# Reading an antibody interface on a cupin protein

The surface covered here is a stretch of beta strands and adjoining loops on a quercetin dioxygenase-like cupin family protein from Inhella. It mixes small and hydrophobic side chains with polar and charged ones. The binder is an antibody Fv with a heavy chain (HC) and a light chain (LC).

Target sequence: MITNANQSSWALQTRQVVNHRVHQAQTLAVQSGRLWLTGAGRLDAPAQDFVLERGQTLRLEPGQSVLIEALQPSDFLLAESL

Starting binder: VH: EVQLQQSGPELVKPGASVKMSCKASGYTFTEQFMHWVKQKPGQGLEWIGYIFPLVDDTKYNEKFKGKATLTSDKSSSTAYMELSSLTSEDSAVYYCARFNDIDYWGQGTLVTVSA VL: DIVMTQSPATLSVTPGDRVSLSCRASQSVLDYVHWYRQKSHESPRLLIKYASQRVSGIPSRFSGSGSGSDFTLSINSVEPEDVGVYYCQNDRGPPLTFGSGTKLEIK

Predicted structure:
Amino acid sequence: MITNANQSSWALQTRQVVNHRVHQAQTLAVQSGRLWLTGAGRLDAPAQDFVLERGQTLRLEPGQSVLIEALQPSDFLLAESL
Amino acid sequence: EVQLQQSGPELVKPGASVKMSCKASGYTFTEQFMHWVKQKPGQGLEWIGYIFPLVDDTKYNEKFKGKATLTSDKSSSTAYMELSSLTSEDSAVYYCARFNDIDYWGQGTLVTVSA
Amino acid sequence: DIVMTQSPATLSVTPGDRVSLSCRASQSVLDYVHWYRQKSHESPRLLIKYASQRVSGIPSRFSGSGSGSDFTLSINSVEPEDVGVYYCQNDRGPPLTFGSGTKLEIK
Repeated sequence: MITNANQSSWALQTRQVVNHRVHQAQTLAVQSGRLWLTGAGRLDAPAQDFVLERGQTLRLEPGQSVLIEALQPSDFLLAESL
Repeated sequence: EVQLQQSGPELVKPGASVKMSCKASGYTFTEQFMHWVKQKPGQGLEWIGYIFPLVDDTKYNEKFKGKATLTSDKSSSTAYMELSSLTSEDSAVYYCARFNDIDYWGQGTLVTVSA
Repeated sequence: DIVMTQSPATLSVTPGDRVSLSCRASQSVLDYVHWYRQKSHESPRLLIKYASQRVSGIPSRFSGSGSGSDFTLSINSVEPEDVGVYYCQNDRGPPLTFGSGTKLEIK
């Protein structure tokens, strides 16, 4: 099952991809599975890839766009950072 | 430096409840999973569950559903575990832990349930 | 639940010995296995993550191998400070599960 970006919970099947635009500081937290994140480059930095596994988190900053691909069936949270 | 400071030992009677704490410092408490682990004296380790404090998302080992309740207080960077309906099988050391690239464990809270 | 079976239960060795500790999962966990050492009266400490990745600050005498369901922690030359109980942990399932431990002693 797939949950859209304005929800706190997401589920992706293997090789499903979501393009996520960050509007306010968020934390991505992997509940299960394995994700491949690809960010768009910025003027001061090239695009970066991240592989996140269960229990790992990544802070996302406003203005970022990231591609999120599930390498395995994955559940994750996107939540506003404090 | 990251530290997890747990509350002190508890001596309690069967049938009672106990609530213990784990205060985190040195990192952003709300953005990391916090795990709880049980260790009976002279025995191995048992995973109880986790909480993700930013949104209070919890997951429990089925064995501990109805026994353990995990909560957190973001303002004090403190995670809590409450154990209910205590029996002698609940006598153990209980750890809070952060399981990432480098693990951090609290010092443990000893719970002794005595008749 | 994925059962992690460790052997031997106790291993008595002389300093300088090469030792291997076994951990078998009841079903495949890929490389989602971690190894901890717990010294007496201390919290556990992570040594090896994801079957073979040594954690920063862990001496190079520790190594891990295996995948799927059979995993090994090796200590190339045991030192007296290595006394303790070693646990493997499944990190694929729910729930997370630990083996029963291997106690390492010096003769």

All structures and outcomes are computed, so every statement about binding is a prediction from a modelled interface.

Numbering runs sequentially along each chain rather than following an antibody scheme. Binder residues carry HC or LC, and all others belong to the target. Each design is made from, and compared with, the current lead, meaning the best design so far.

## The CDR2 loops

Design 1. What does HC D57->I, in CDR2, do to target engagement?

Result: Probably weaker engagement. The aspartate packs against target L77. Isoleucine keeps that contact and adds Q7, while HC F33 also reaches L77. A hydrophobic residue looks a natural partner for leucine, so these contacts do not explain the loss.

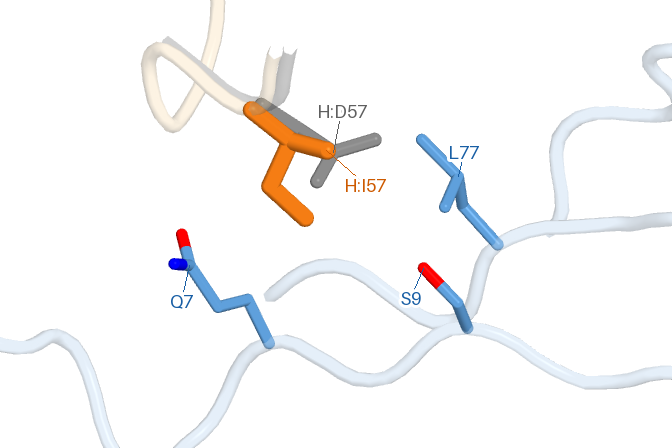
HC D57->I near target Q7, S9 and L77, with the old side chain gray, the new one orange and target residues blue. Each close-up shows one of several predicted models, with close polar atoms joined by dashes; the text counts only contacts that most of the models share.

Design 2. Does LC Y50->T, in CDR2, weaken binding?

Result: No, predicted binding looks unaffected. Tyrosine rests against target E53, whereas the shorter threonine only grazes E53 and R34. The ring's packing seems to contribute little, and the starting binder remains the current lead.

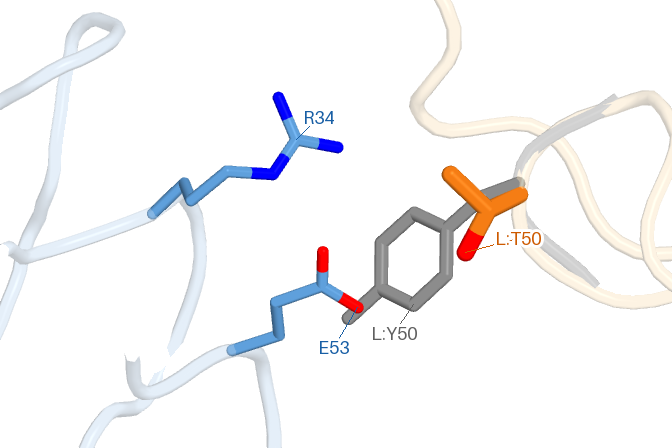
LC Y50->T beside target R34 and E53.

## The light-chain CDR3

Design 3. Is LC D91->N harmful or helpful?

Result: Very harmful, the model suggests. The aspartate forms a salt bridge with target R54, and with asparagine the binder has no reliable pose. The two side chains are nearly the same size, which points to the negative charge as what matters.

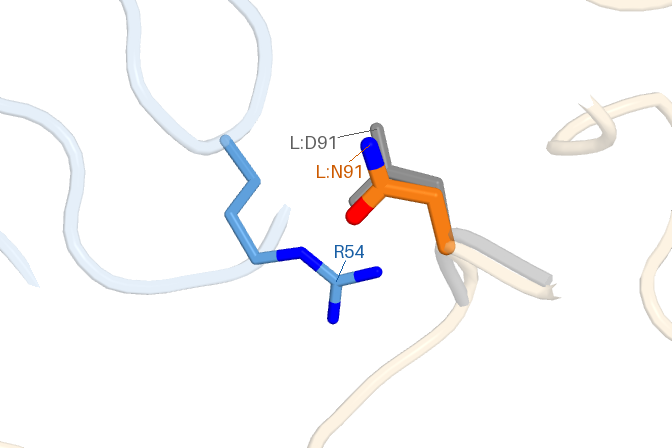
LC D91->N beside target R54.

Design 4. How does a binder with LC P94->Y compare with the current lead?

Result: It probably outperforms it. Proline makes no lasting contact. Tyrosine packs on target R54 and hydrogen-bonds to both R54 and the backbone of Q31, plausibly because it combines reach, a flat ring and a hydroxyl. Elsewhere, LC Y32 gains a hydrogen bond to E53 and HC K74 meets L82. This design becomes the current lead.

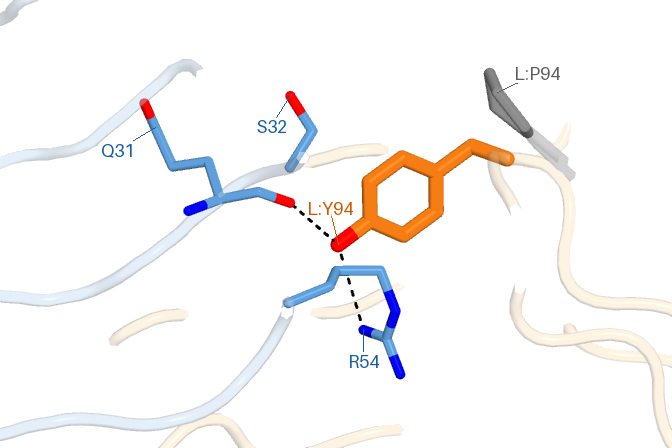
LC P94->Y among target Q31, S32 and R54.

## The heavy-chain CDR2 and other loops

Design 5. What do HC D57->G, HC N100->S and LC Y50->F together do to engagement?

Result: Probably much weaker engagement. In the current lead, HC D57 hydrogen-bonds to target Q31 and packs on L77, HC N100 in CDR3 brushes G55, and LC Y50 lies against E53. The variant has no dependable pose, and the blame cannot be assigned to any one change.

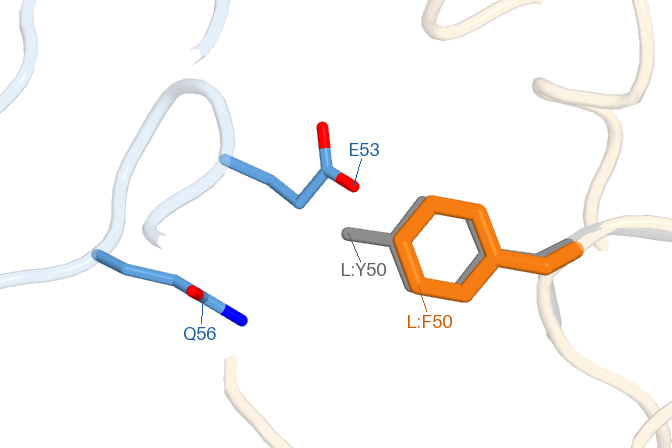
LC Y50->F, one of this design's changes, near target E53 and Q56.

Design 6. Does HC Y50->S, in CDR2, weaken binding?

Result: Yes, it is predicted to. This tyrosine only skims target Q31, and serine makes no stable contact. LC Y94 also loses its bond to the Q31 backbone and HC K74 leaves L82, although LC D31 gains a salt bridge with R34. The large ring may support its neighbours more than it grips the target.

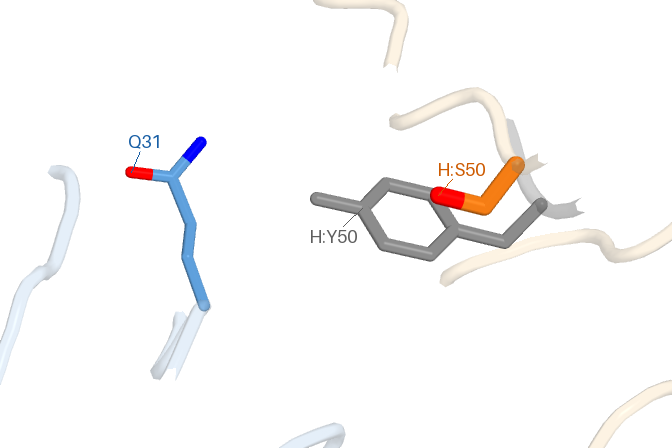
HC Y50->S near target Q31.

Design 7. Is HC V55->N, in CDR2, harmful or helpful?

Result: Very harmful, by prediction. Valine packs on target Q7, close to L77 and A79, and asparagine leaves the model without a trustworthy pose. A polar amide may be a poor fit beside those nonpolar side chains.

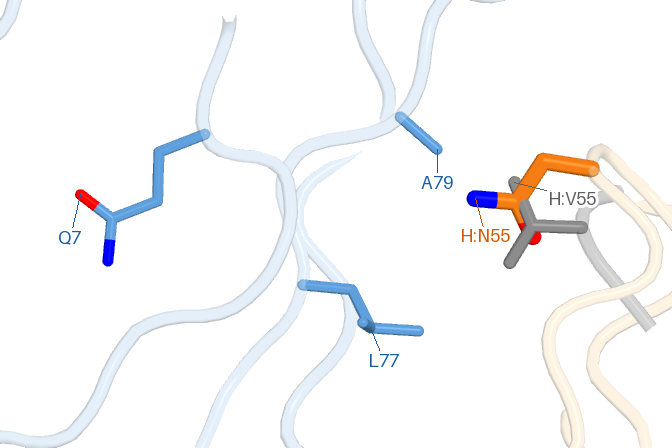
HC V55->N near target Q7, L77 and A79.

Design 8. How does a binder with HC Q32->N, HC D57->K and LC L96->Q compare with the current lead?

Result: It probably falls far short. HC N32 loses the glutamine's hydrogen bond to target T57. HC K57 packs on Q7 and L77 but gives up the bond to Q31, and LC Q96 loses the leucine's packing on R54. The pose shifts, pulling HC T30 off L82 and breaking the backbone bond between HC E31 and T57. No single cause can be picked out.

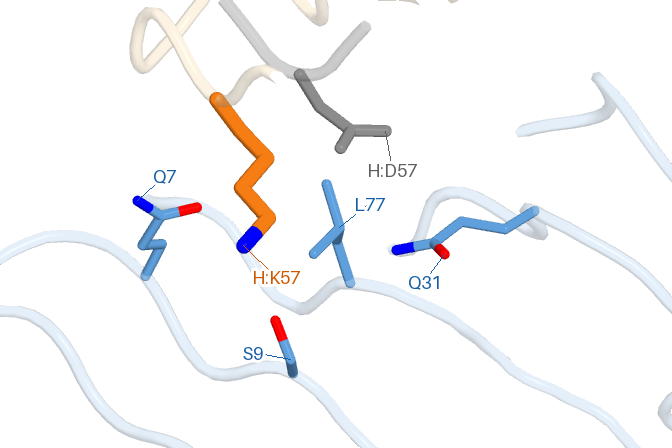
HC D57->K, one of this design's changes, near target Q7, S9, Q31 and L77.

Design 9. What does HC L54->I, in CDR2, do to engagement?

Result: Probably much weaker engagement. Leucine covers target A79, S81 and L82, while isoleucine keeps only A79. Both are equally large and hydrophobic, so shape is the likely cause: isoleucine branches nearer the backbone and seems unable to spread across this patch.

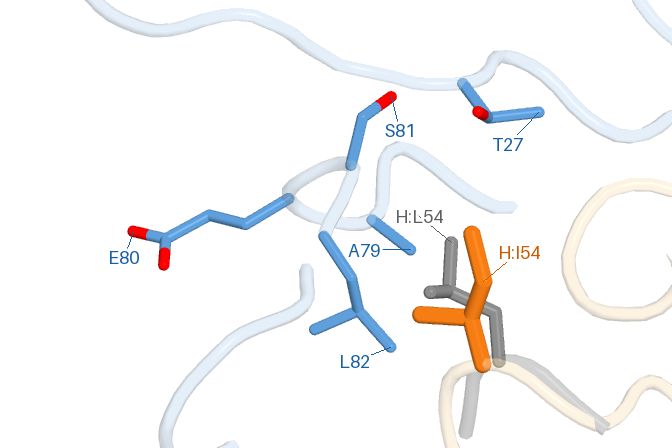
HC L54->I near target A79, E80, S81 and L82.

Design 10. Do HC T30->F, HC F52->E and HC V55->L together weaken binding?

Result: Yes, severely in the model. The original residues pack on target L82 (HC T30), A29 and T57 (HC F52), and Q7 (HC V55). No convincing pose survives. Putting a charge against A29 could be costly, but the bulkier residues at the other positions could also be responsible.

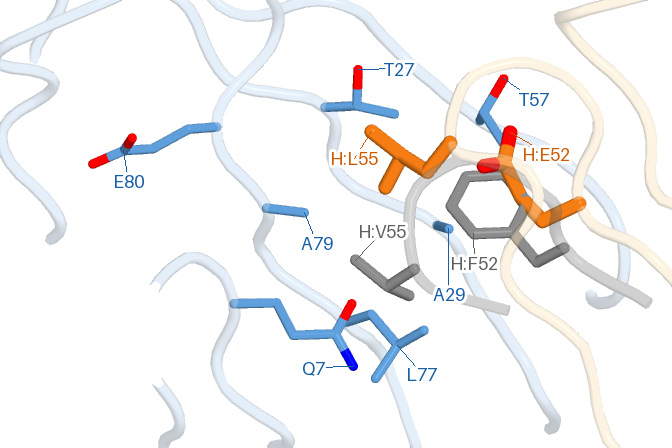
HC F52->E and HC V55->L near target Q7, A29, T57, L77 and A79.

## The loops facing target R54 to R59 and Q31

Design 11. Is the combination of HC H35->W, HC N100->W and LC Y94->D harmful or helpful?

Result: Neither, the prediction suggests. The tryptophans replace glancing contacts with packing, HC W35 on target R54 and HC W100 on Q56 and T57. LC D94, however, loses the tyrosine's contacts with Q31 and R54, and positive HC K59 now lies near positive R54. Gains and losses may cancel, and the changes are not kept.

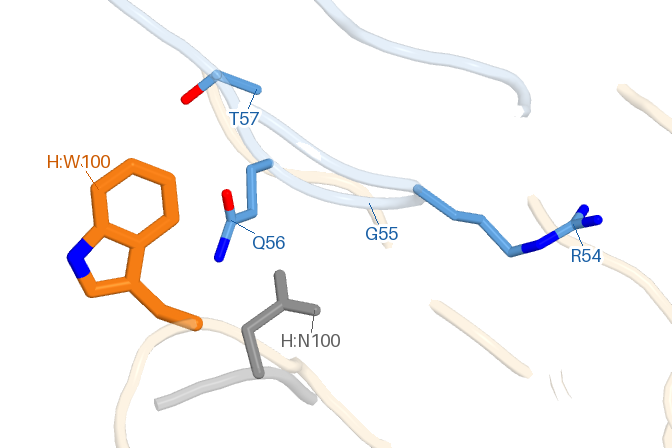
HC N100->W, one of this design's changes, near target R54, G55, Q56 and T57.

Design 12. How does a binder with HC D57->T compare with the current lead?

Result: It probably underperforms. Threonine still packs on target L77 but lacks the aspartate's hydrogen bond to Q31. Like isoleucine, it is uncharged and branches close to the backbone, and either feature may suit this site poorly.

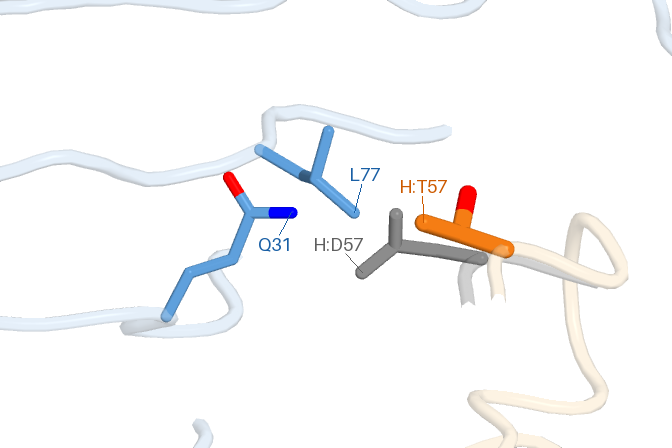
HC D57->T beside target Q31 and L77.

Design 13. What does HC E31->D, in CDR1, do to engagement?

Result: Probably no real change. Aspartate preserves the salt bridge with target R59, the hydrogen bond to T27 and the backbone bond to T57. Packing on T27 goes, as does the bond from HC Q32 to T57. Either acid appears to serve, and the current lead keeps its glutamate.

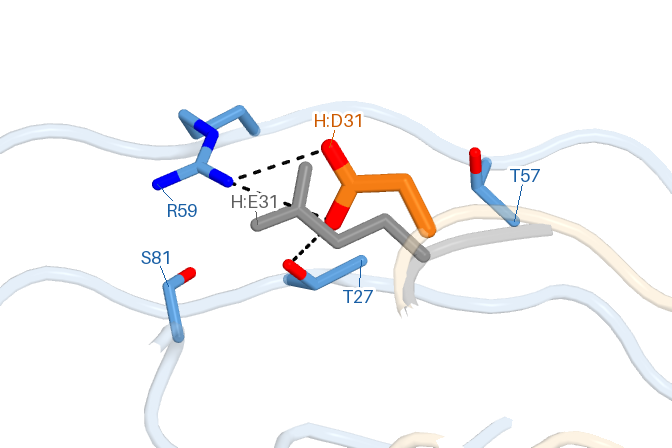
HC E31->D near target T27, T57 and R59.

Design 14. Does HC D57->E weaken binding?

Result: Yes, in the model it does. Glutamate keeps the charge and the hydrogen bond to target Q31 but no longer packs on L77. HC F33 and HC F52 both lose T57, despite new contacts with Q31 nearby. Charge alone seems insufficient, and aspartate's compact shape probably matters too.

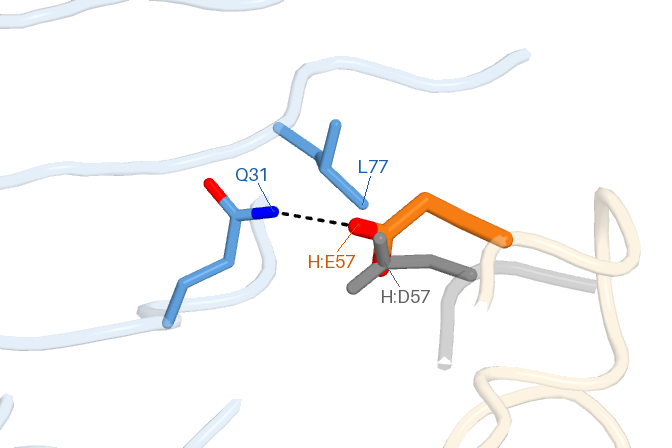
HC D57->E beside target Q31 and L77.

## The heavy-chain CDR3 and surrounding loops

Design 15. Is the combination of HC V55->A, HC N100->P and LC Q53->T harmful or helpful?

Result: Helpful, the model suggests. HC A55 trades valine's packing on target Q7 for a backbone hydrogen bond to it. HC P100 grazes R54 instead of G55, and LC position 53 has no lasting contact before or after. HC L54 gains E80, while HC K74 loses L82. A smaller residue may let CDR2 settle closer, but the credit cannot be divided. All three changes enter the current lead.

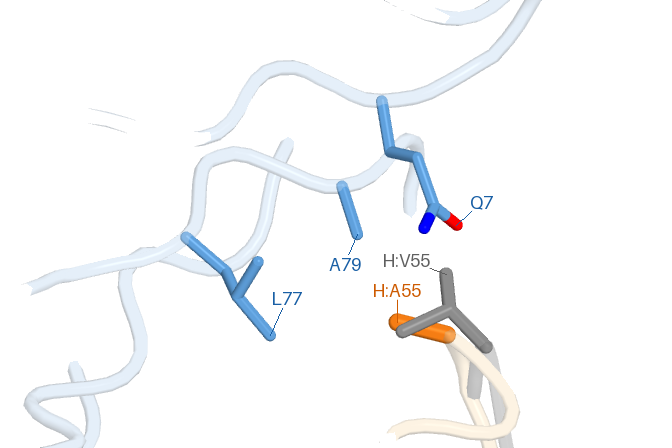
HC V55->A, one of this design's changes, near target Q7, L77 and A79.

Design 16. How does a binder with HC F99->D, in CDR3, compare with the current lead?

Result: It probably outperforms it. Phenylalanine hardly reaches target R54, whereas aspartate forms a salt bridge with it and packs on G55. Pairing another acid with this arginine seems to outweigh the hydrogen bonds lost from HC Q32 to T57 and from HC D101 to Q56. HC E31 also gains a bond to T27. This design becomes the current lead.

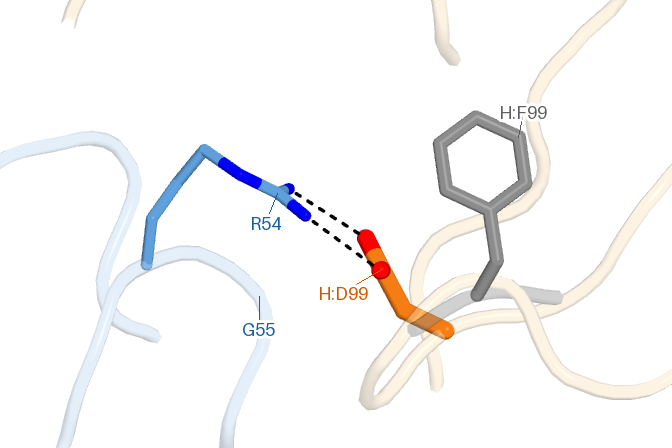
HC F99->D beside target R54 and G55.

Design 17. What does HC Q32->S, in CDR1, do to engagement?

Result: Probably no real change. The glutamine now only brushes target G55 and T57, so there seems little to lose. Serine makes no steady contact, and HC F33 slips off T57. The change is not kept.

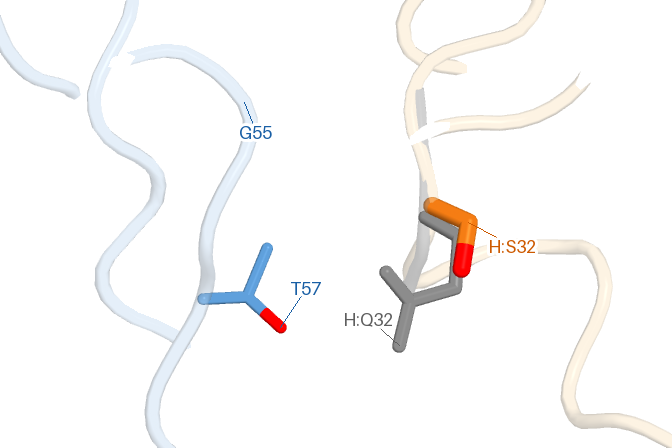
HC Q32->S near target G55 and T57.

## What this surface asks of a binder

Design 16 is the best overall. It carries HC V55->A, HC F99->D, HC N100->P, LC Q53->T and LC P94->Y, and is predicted to bind far better than the starting binder, with a confidently modelled interface.

Final binder: VH: EVQLQQSGPELVKPGASVKMSCKASGYTFTEQFMHWVKQKPGQGLEWIGYIFPLADDTKYNEKFKGKATLTSDKSSSTAYMELSSLTSEDSAVYYCARDPDIDYWGQGTLVTVSA VL: DIVMTQSPATLSVTPGDRVSLSCRASQSVLDYVHWYRQKSHESPRLLIKYASTRVSGIPSRFSGSGSGSDFTLSINSVEPEDVGVYYCQNDRGYPLTFGSGTKLEIK

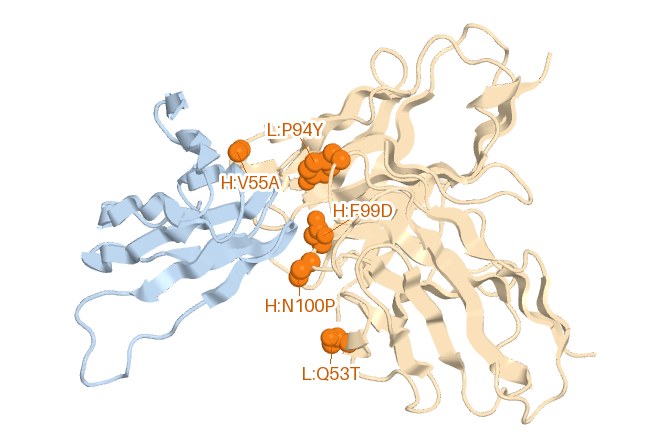
The final complex, with the target pale blue, the binder pale orange and side chains that differ from the start as orange spheres.

Above all, the predictions favor surrounding target R54 with acids at LC 91 and HC 99, supported by packing from LC Y94 and LC L96. The tyrosine also ties down the backbone of Q31. Target R59 pairs with an acid at HC 31, where either length works.

Along the strands, HC F33 and HC F52 cover A29 and T57, though neither is tested alone. The models favor leucine at HC 54 against A79 to L82, a small nonpolar residue at HC 55 beside Q7, aspartate at HC 57 between Q31 and L77, and the retained tyrosine at HC 50. LC 50 and HC 32 tolerate smaller side chains.

The predictions argue against neutralizing LC D91, placing asparagine at HC 55, or assuming that similar residues are interchangeable. Isoleucine at HC 54 and glutamate at HC 57 both preserve the chemistry, yet both are expected to weaken binding.